Biochemist: How does a binder grip a site where the edge of a strand, with backbone groups open to hydrogen bonding, lies beside a helix, amid both greasy and charged side chains? The target is an ACT domain-containing protein from Nocardioidaceae.

Its sequence is: MTSRYGLVLRDEKVSGLVVLTVYARGDAAVSSRVLQGLTLRRFAVERFIVDFSGFDHHSVRGLEDVDGEVLRMTIVVSLPHHDDLERIGKLLNRIVDVYKVEHTFRI

The starting minibinder, of 78 residues, is: PPPGERFVFVIDFKGALPPGLPEERAFELFNEFASLFVEELDELLAELIGEGRTSPRSFQEAFEEAFERAKRRFRASQ

This is the structural model for those sequences.
């Protein structure tokens, strides 16, 4: 079934789209909390990717000393307003078991 | 993590909507579908955790089932 949804994120559009990377404790329940937080605050999530591949998080700044599995989530979200990036960052960083939120303006 | 337990789950909310929708309406439908998905996923994950079935494969199955349940409920609400 993951073949239906096992896509590399390549949909790059310039319309206020932002790609967020969220690092959290390796617990699938945290991905539900992240998505719930985004929907409750009415952020327009276009794509949500949950990566259980076991990437090496010790090379990520701020995660060098984190023990155990780290879950990496990639979120493509429309942030059309100037302060949306600050708002979404504050929301995500307050979620239990979220370690780090990064953003890349690719679209 | 064991090789058989690695997967990537992708939800394409935009791709699930009819093309040509006004952006505000598409936004509302994104949130409606995502809310249904979260509701179904929370229920399935709570069941797995309560049963001690917390492997990545079990989570993958929960994600897939939650998506199908949300799809069914979303279509019924149209």
């Amino acid at each position: 079934m993951t073949s239906r949804y096992g896509l590399v994120l390549r949909d790059e559009k310039v319309s206020g789209l932002v790609v967020l990377t969220v690092y959290a404790r390796g617990d699938a329940a945290v991905s539900s909390r992240v998505l719930q937080g985004l929907t409750l605050r009415r952020f327009a999530v276009e794509r949500f990717i949950v990566d259980f591949s076991g990437f090496d998080h010790h090379s990520v700044r701020g995660l060098e000393d984190v023990d155990g599995e780290v879950l990496r989530m990639t979120i493509v979200v429309s942030l059309p307003h100037h302060d949306d990036l600050e708002r979404i960052g504050k929301l995500l960083n307050r979620i239990v078991d979220v370690y780090k939120v990064e953003h890349t303006f690719r679209i | 993590p064991p090789p058989g337990e690695r997967f990537v789950f992708v939800i394409d909310f935009k791709g699930a909507l009819p093309p040509g929708l006004p952006e505000e309406r598409a936004f509302e439908l994104f949130n409606e579908f995502a809310s249904l998905f979260v509701e179904e996923l929370d229920e399935l994950l709570a069941e797995l955790i309560g049963e001690g079935r917390t492997s990545p494969r079990s989570f993958q199955e929960a994600f897939e089932e939650a998506f199908e349940r949300a799809k069914r409920r979303f279509r019924a609400s149209q």

Structural biologist: The binder pairs its own strand with that edge, along target E46 to F52. Its first helix lies against target S32 to A44, and its second reaches target A28 and V50. All the structures and outcomes here are computed predictions, not measurements. Each candidate is compared with the reference, the best design so far.

Biochemist: What happens with I to L at position 11, in the binder's strand?

Structural biologist: Predicted affinity is about the same, so I11 stays. It shares backbone hydrogen bonding with target F48 and rests against that residue. Leucine is similarly sized and greasy, but the candidate cannot be placed reliably enough to compare contacts.

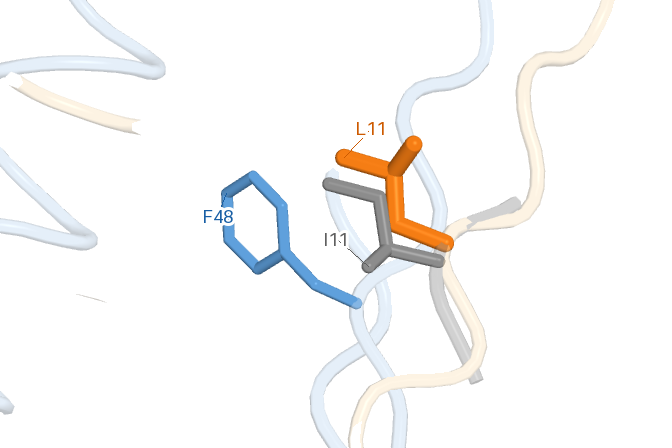
I to L at position 11 near target F48, with the old side chain gray, the new one orange and the target blue. Dashes in these pictures mark polar contacts in a single prediction; a bond that most other predictions lack is treated as absent in the text.

Biochemist: And F to P at position 37, in the first helix?

Structural biologist: That is predicted to destabilize the complex. Binder F37 leans on target L35. The new arrangement is uncertain, but proline removes the aromatic ring and probably distorts the helix.

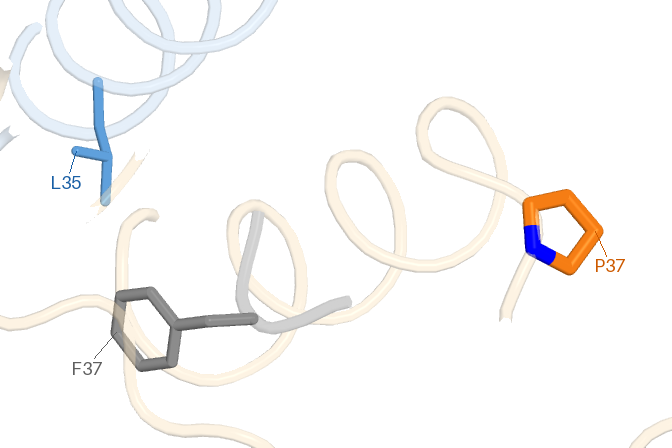
F to P at position 37, overlaid on the earlier pose, with target L35.

Biochemist: What about D to P at position 12, in the strand, with E to S at position 64, in the second helix?

Structural biologist: Predicted affinity decreases. Binder D12 forms a salt bridge with target R47, while E64 has no consistent partner on the target. No dependable geometry emerges. Losing the bridge and straining the strand could explain it, though neither substitution is isolated.

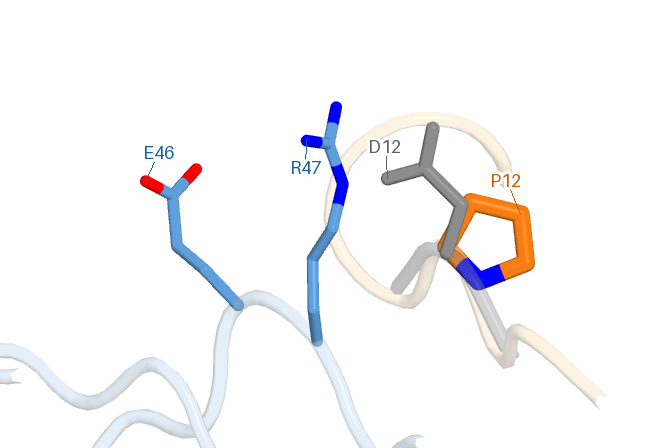
D to P at position 12, with target E46 and R47.

Biochemist: Suppose the first helix takes V to L at position 38 and L to F at position 45.

Structural biologist: The candidate is level by the score, and the reference stands. Binder L38 touches target L35 and Q36, as valine does. F45 settles against target A28 and A29, which leucine only grazes, but binder L41 loses target S32. Gain and loss may cancel.

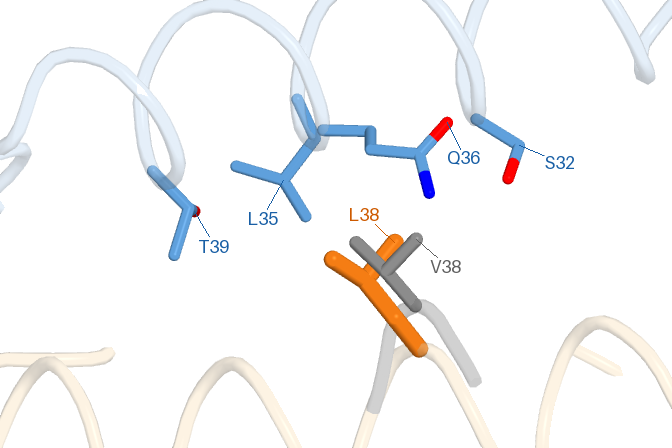
V to L at position 38, with target S32, L35, Q36 and T39.

Biochemist: How about F to V at position 7, in the loop before the strand, with D to W at position 12?

Structural biologist: Predicted affinity is lower. Binder F7 lies against target F52, and their backbones hydrogen bond. The candidate's placement is unclear, but it gives up both that ring and the charge facing target R47, and either could matter.

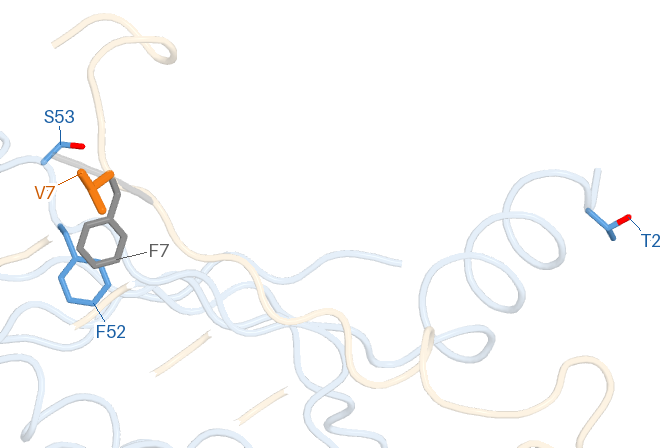
F to V at position 7, with target T2, F52 and S53.

Biochemist: And F to W at position 9, in the strand, with L to M at position 41, in the first helix?

Structural biologist: Predicted affinity hardly moves, and neither is kept. Binder F9 holds target V50 through the backbone, and L41 touches target S32. Both replacements remain hydrophobic, but the model leaves their contacts unresolved.

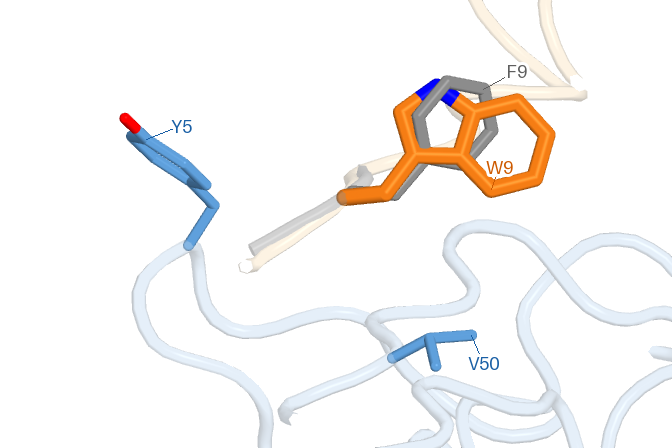
F to W at position 9, with target Y5 and V50.

Biochemist: What comes of R to A at loop position 6, with I to Y at position 11?

Structural biologist: They roughly tie by the score, so the starting design remains the reference. Binder R6 hydrogen bonds to the backbone of target S53, whereas alanine simply touches that residue. Y11 keeps both backbone pairing and packing with target F48, suggesting room for a larger side chain.

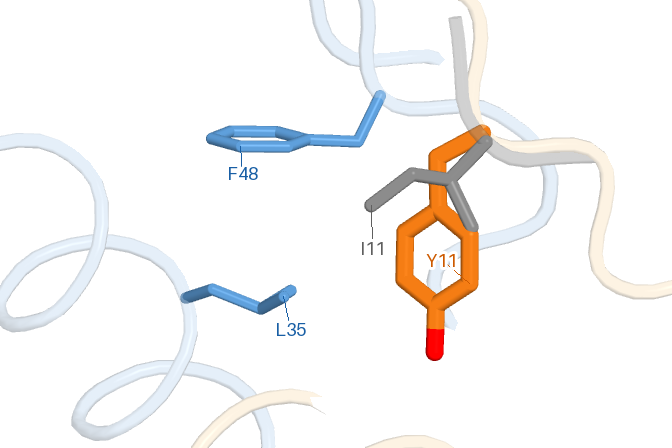
I to Y at position 11, with target L35 and F48.

Biochemist: What does F to W at position 59, in the second helix, do?

Structural biologist: It is predicted to stabilize the complex, and this candidate becomes the reference. Phenylalanine contacts target A28, while tryptophan also reaches target G26, D27 and F52. Its broader ring seems to span the space between the target's helix and the end of its strand.

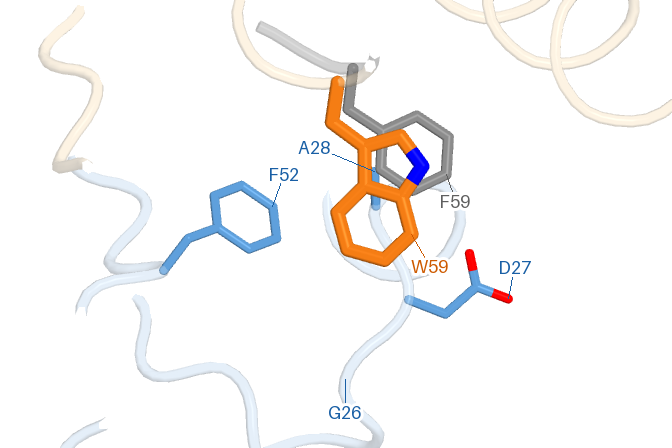
F to W at position 59, with target G26, D27, A28 and F52.

Biochemist: And K to M at position 14, in the loop after the strand?

Structural biologist: That is inferior by the score. Methionine still lies against target E46, but the backbone hydrogen bond seen with lysine disappears. A positive charge near that glutamate may help hold the loop in place.

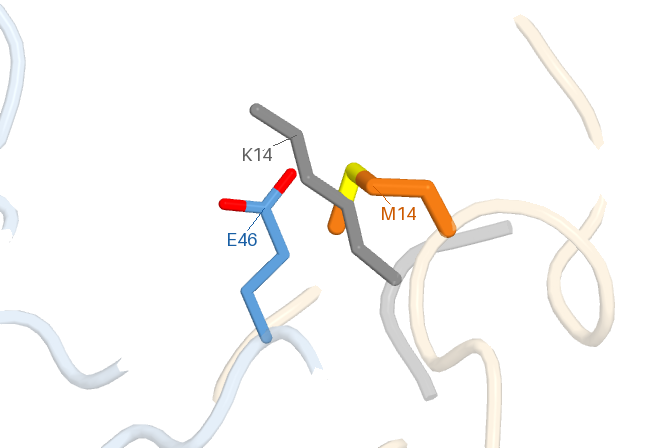
K to M at position 14, with target E46.

Biochemist: How does L to H at position 41 fare?

Structural biologist: Predicted affinity decreases sharply. Leucine sits against target S32, and the histidine candidate has no trustworthy placement. Since methionine is tolerated in an earlier pair, I infer that a rigid, polar ring fits poorly here.

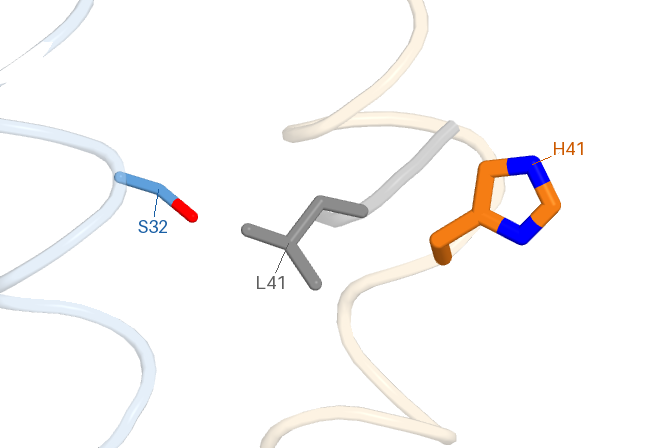
L to H at position 41, with target S32.

Biochemist: What about R to Y at position 6 with L to V at position 45?

Structural biologist: The pair is predicted to destabilize the complex. Binder Y6 touches target S53 without arginine's hydrogen bond. V45 keeps target A28 and adds A29, while binder F63 gains target S31 and W59 loses target G26. These mixed changes single out no cause.

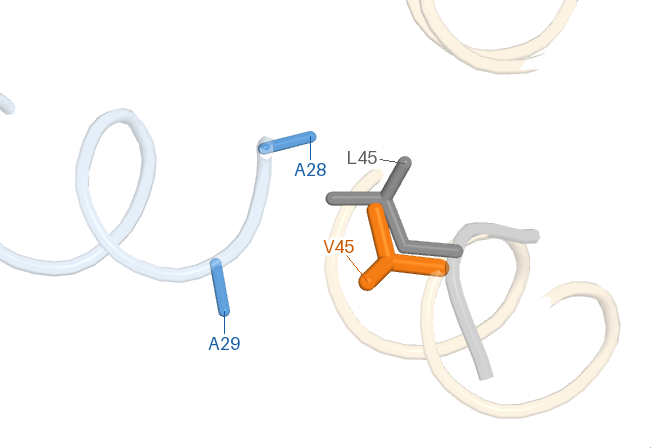
L to V at position 45, with target A28 and A29.

Biochemist: And F to Y at position 7?

Structural biologist: Predicted affinity increases, and Y7 joins W59 in the reference. Tyrosine preserves the packing and backbone pairing with target F52, and its backbone still bonds to target S53. Binder Q60 now meets target F52 and F63 meets target S31, though R6 and W59 shed some packing. The contacts show no clear role for the hydroxyl.

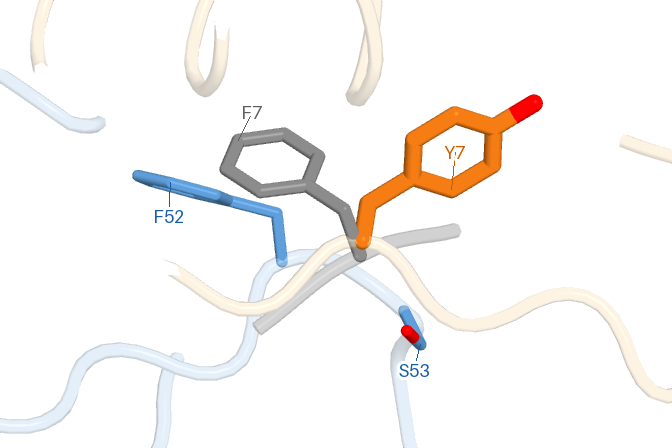
F to Y at position 7, with target F52 and S53.

Biochemist: What follows from F to I at position 30, in the first helix?

Structural biologist: Predicted affinity is far higher, making this the reference. Both side chains contact target A44 and V45, but the surroundings shift: binder F27 moves from target R42 to S78, N31 meets target R42, and D12 lies against target R47, while F13 loses packing with target E46. The smaller, branched residue may seat the helix better, although the contacts hardly explain so large an effect.

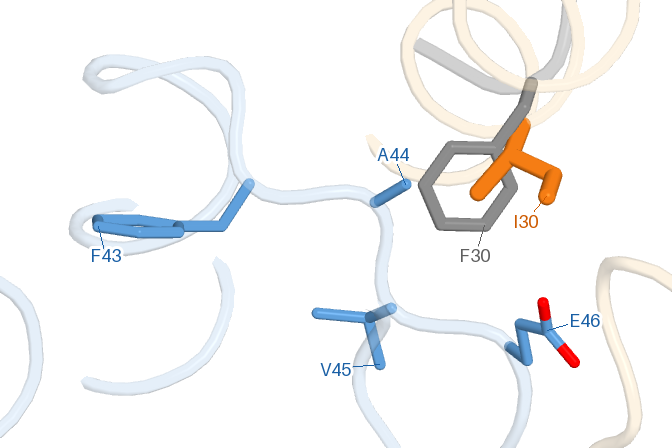
F to I at position 30, with target F43, A44, V45 and E46.

Biochemist: Suppose V to M at position 8, in the strand, accompanies I to S at position 30.

Structural biologist: This candidate is inferior by the score. Binder M8 keeps valine's contact with target D51, but S30 has no lasting hold on the target, and those surrounding shifts reverse. Serine is probably too small and polar, though methionine may contribute.

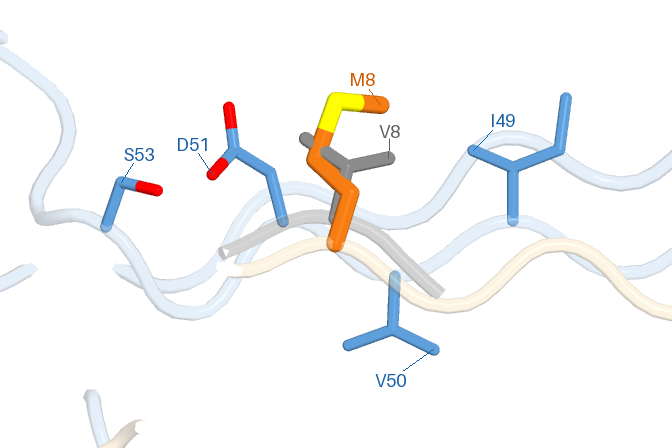
V to M at position 8, with target I49, V50, D51 and S53.

Biochemist: And F to L at position 37?

Structural biologist: Predicted affinity is lower. Leucine still reaches target L35, yet binder I30 loses target A44 and V45. Taken with the proline result, this suggests that phenylalanine's bulk helps position the helix.

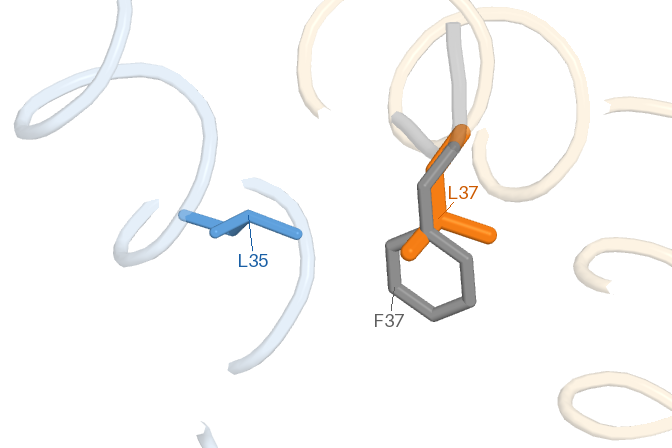
F to L at position 37, with target L35.

Biochemist: What about F to A at position 9 with F to R at position 27, in the first helix?

Structural biologist: Together they are superior by the score, and both are kept. Binder A9 retains backbone pairing with target V50, which needs no ring. R27 keeps target A44 and S78 and extends to P80, perhaps thanks to its length. Among other shifts, binder I30 gains target E46 and F63 gains target F48, while F13 loses target V45. Neither substitution can be credited alone.

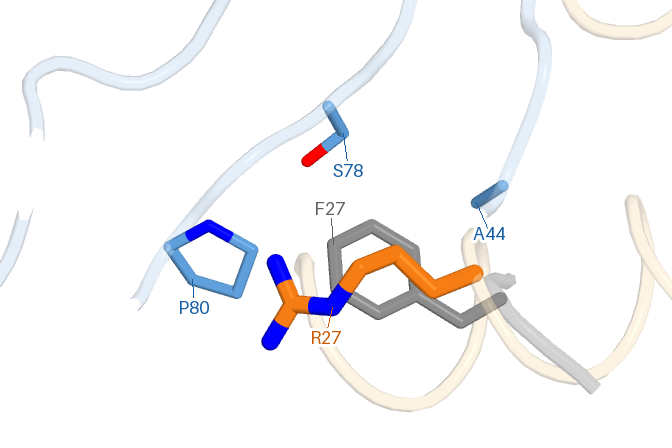
F to R at position 27, with target A44, S78 and P80.

Biochemist: Which design ranks highest overall?

Structural biologist: That candidate, carrying Y7, A9, R27, I30 and W59. Its predicted affinity is far higher than the starting design's, and its interface is modelled with confidence.

Its sequence is: PPPGERYVAVIDFKGALPPGLPEERARELINEFASLFVEELDELLAELIGEGRTSPRSWQEAFEEAFERAKRRFRASQ

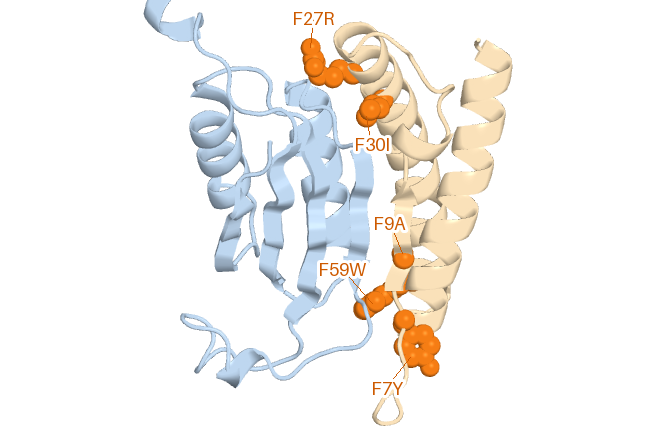
The final complex, with the target pale blue, the binder pale orange and the side chains that differ from the start as orange spheres.

Biochemist: So what does this target want from a binder?

Structural biologist: The predictions favor backbone pairing from binder positions 7 to 14 along target F52, V50, F48 and E46. Along that stretch they favor tyrosine at 7 against target F52, aspartate at 12 facing target R47 and lysine at 14 beside target E46, while 9 and 11 appear more permissive. In the helices, they favor tryptophan at 59 by target A28 and F52, isoleucine at 30 over target A44 and V45, phenylalanine at 37 on target L35, and a nonpolar chain at 41. Arginine at 27 is favored together with alanine at 9.

They disfavor histidine at 41 most strongly, and also proline or leucine at 37 and methionine at 14. On the weaker evidence of paired substitutions, they also argue against serine at 30, valine at 7 and removing the charge at 12.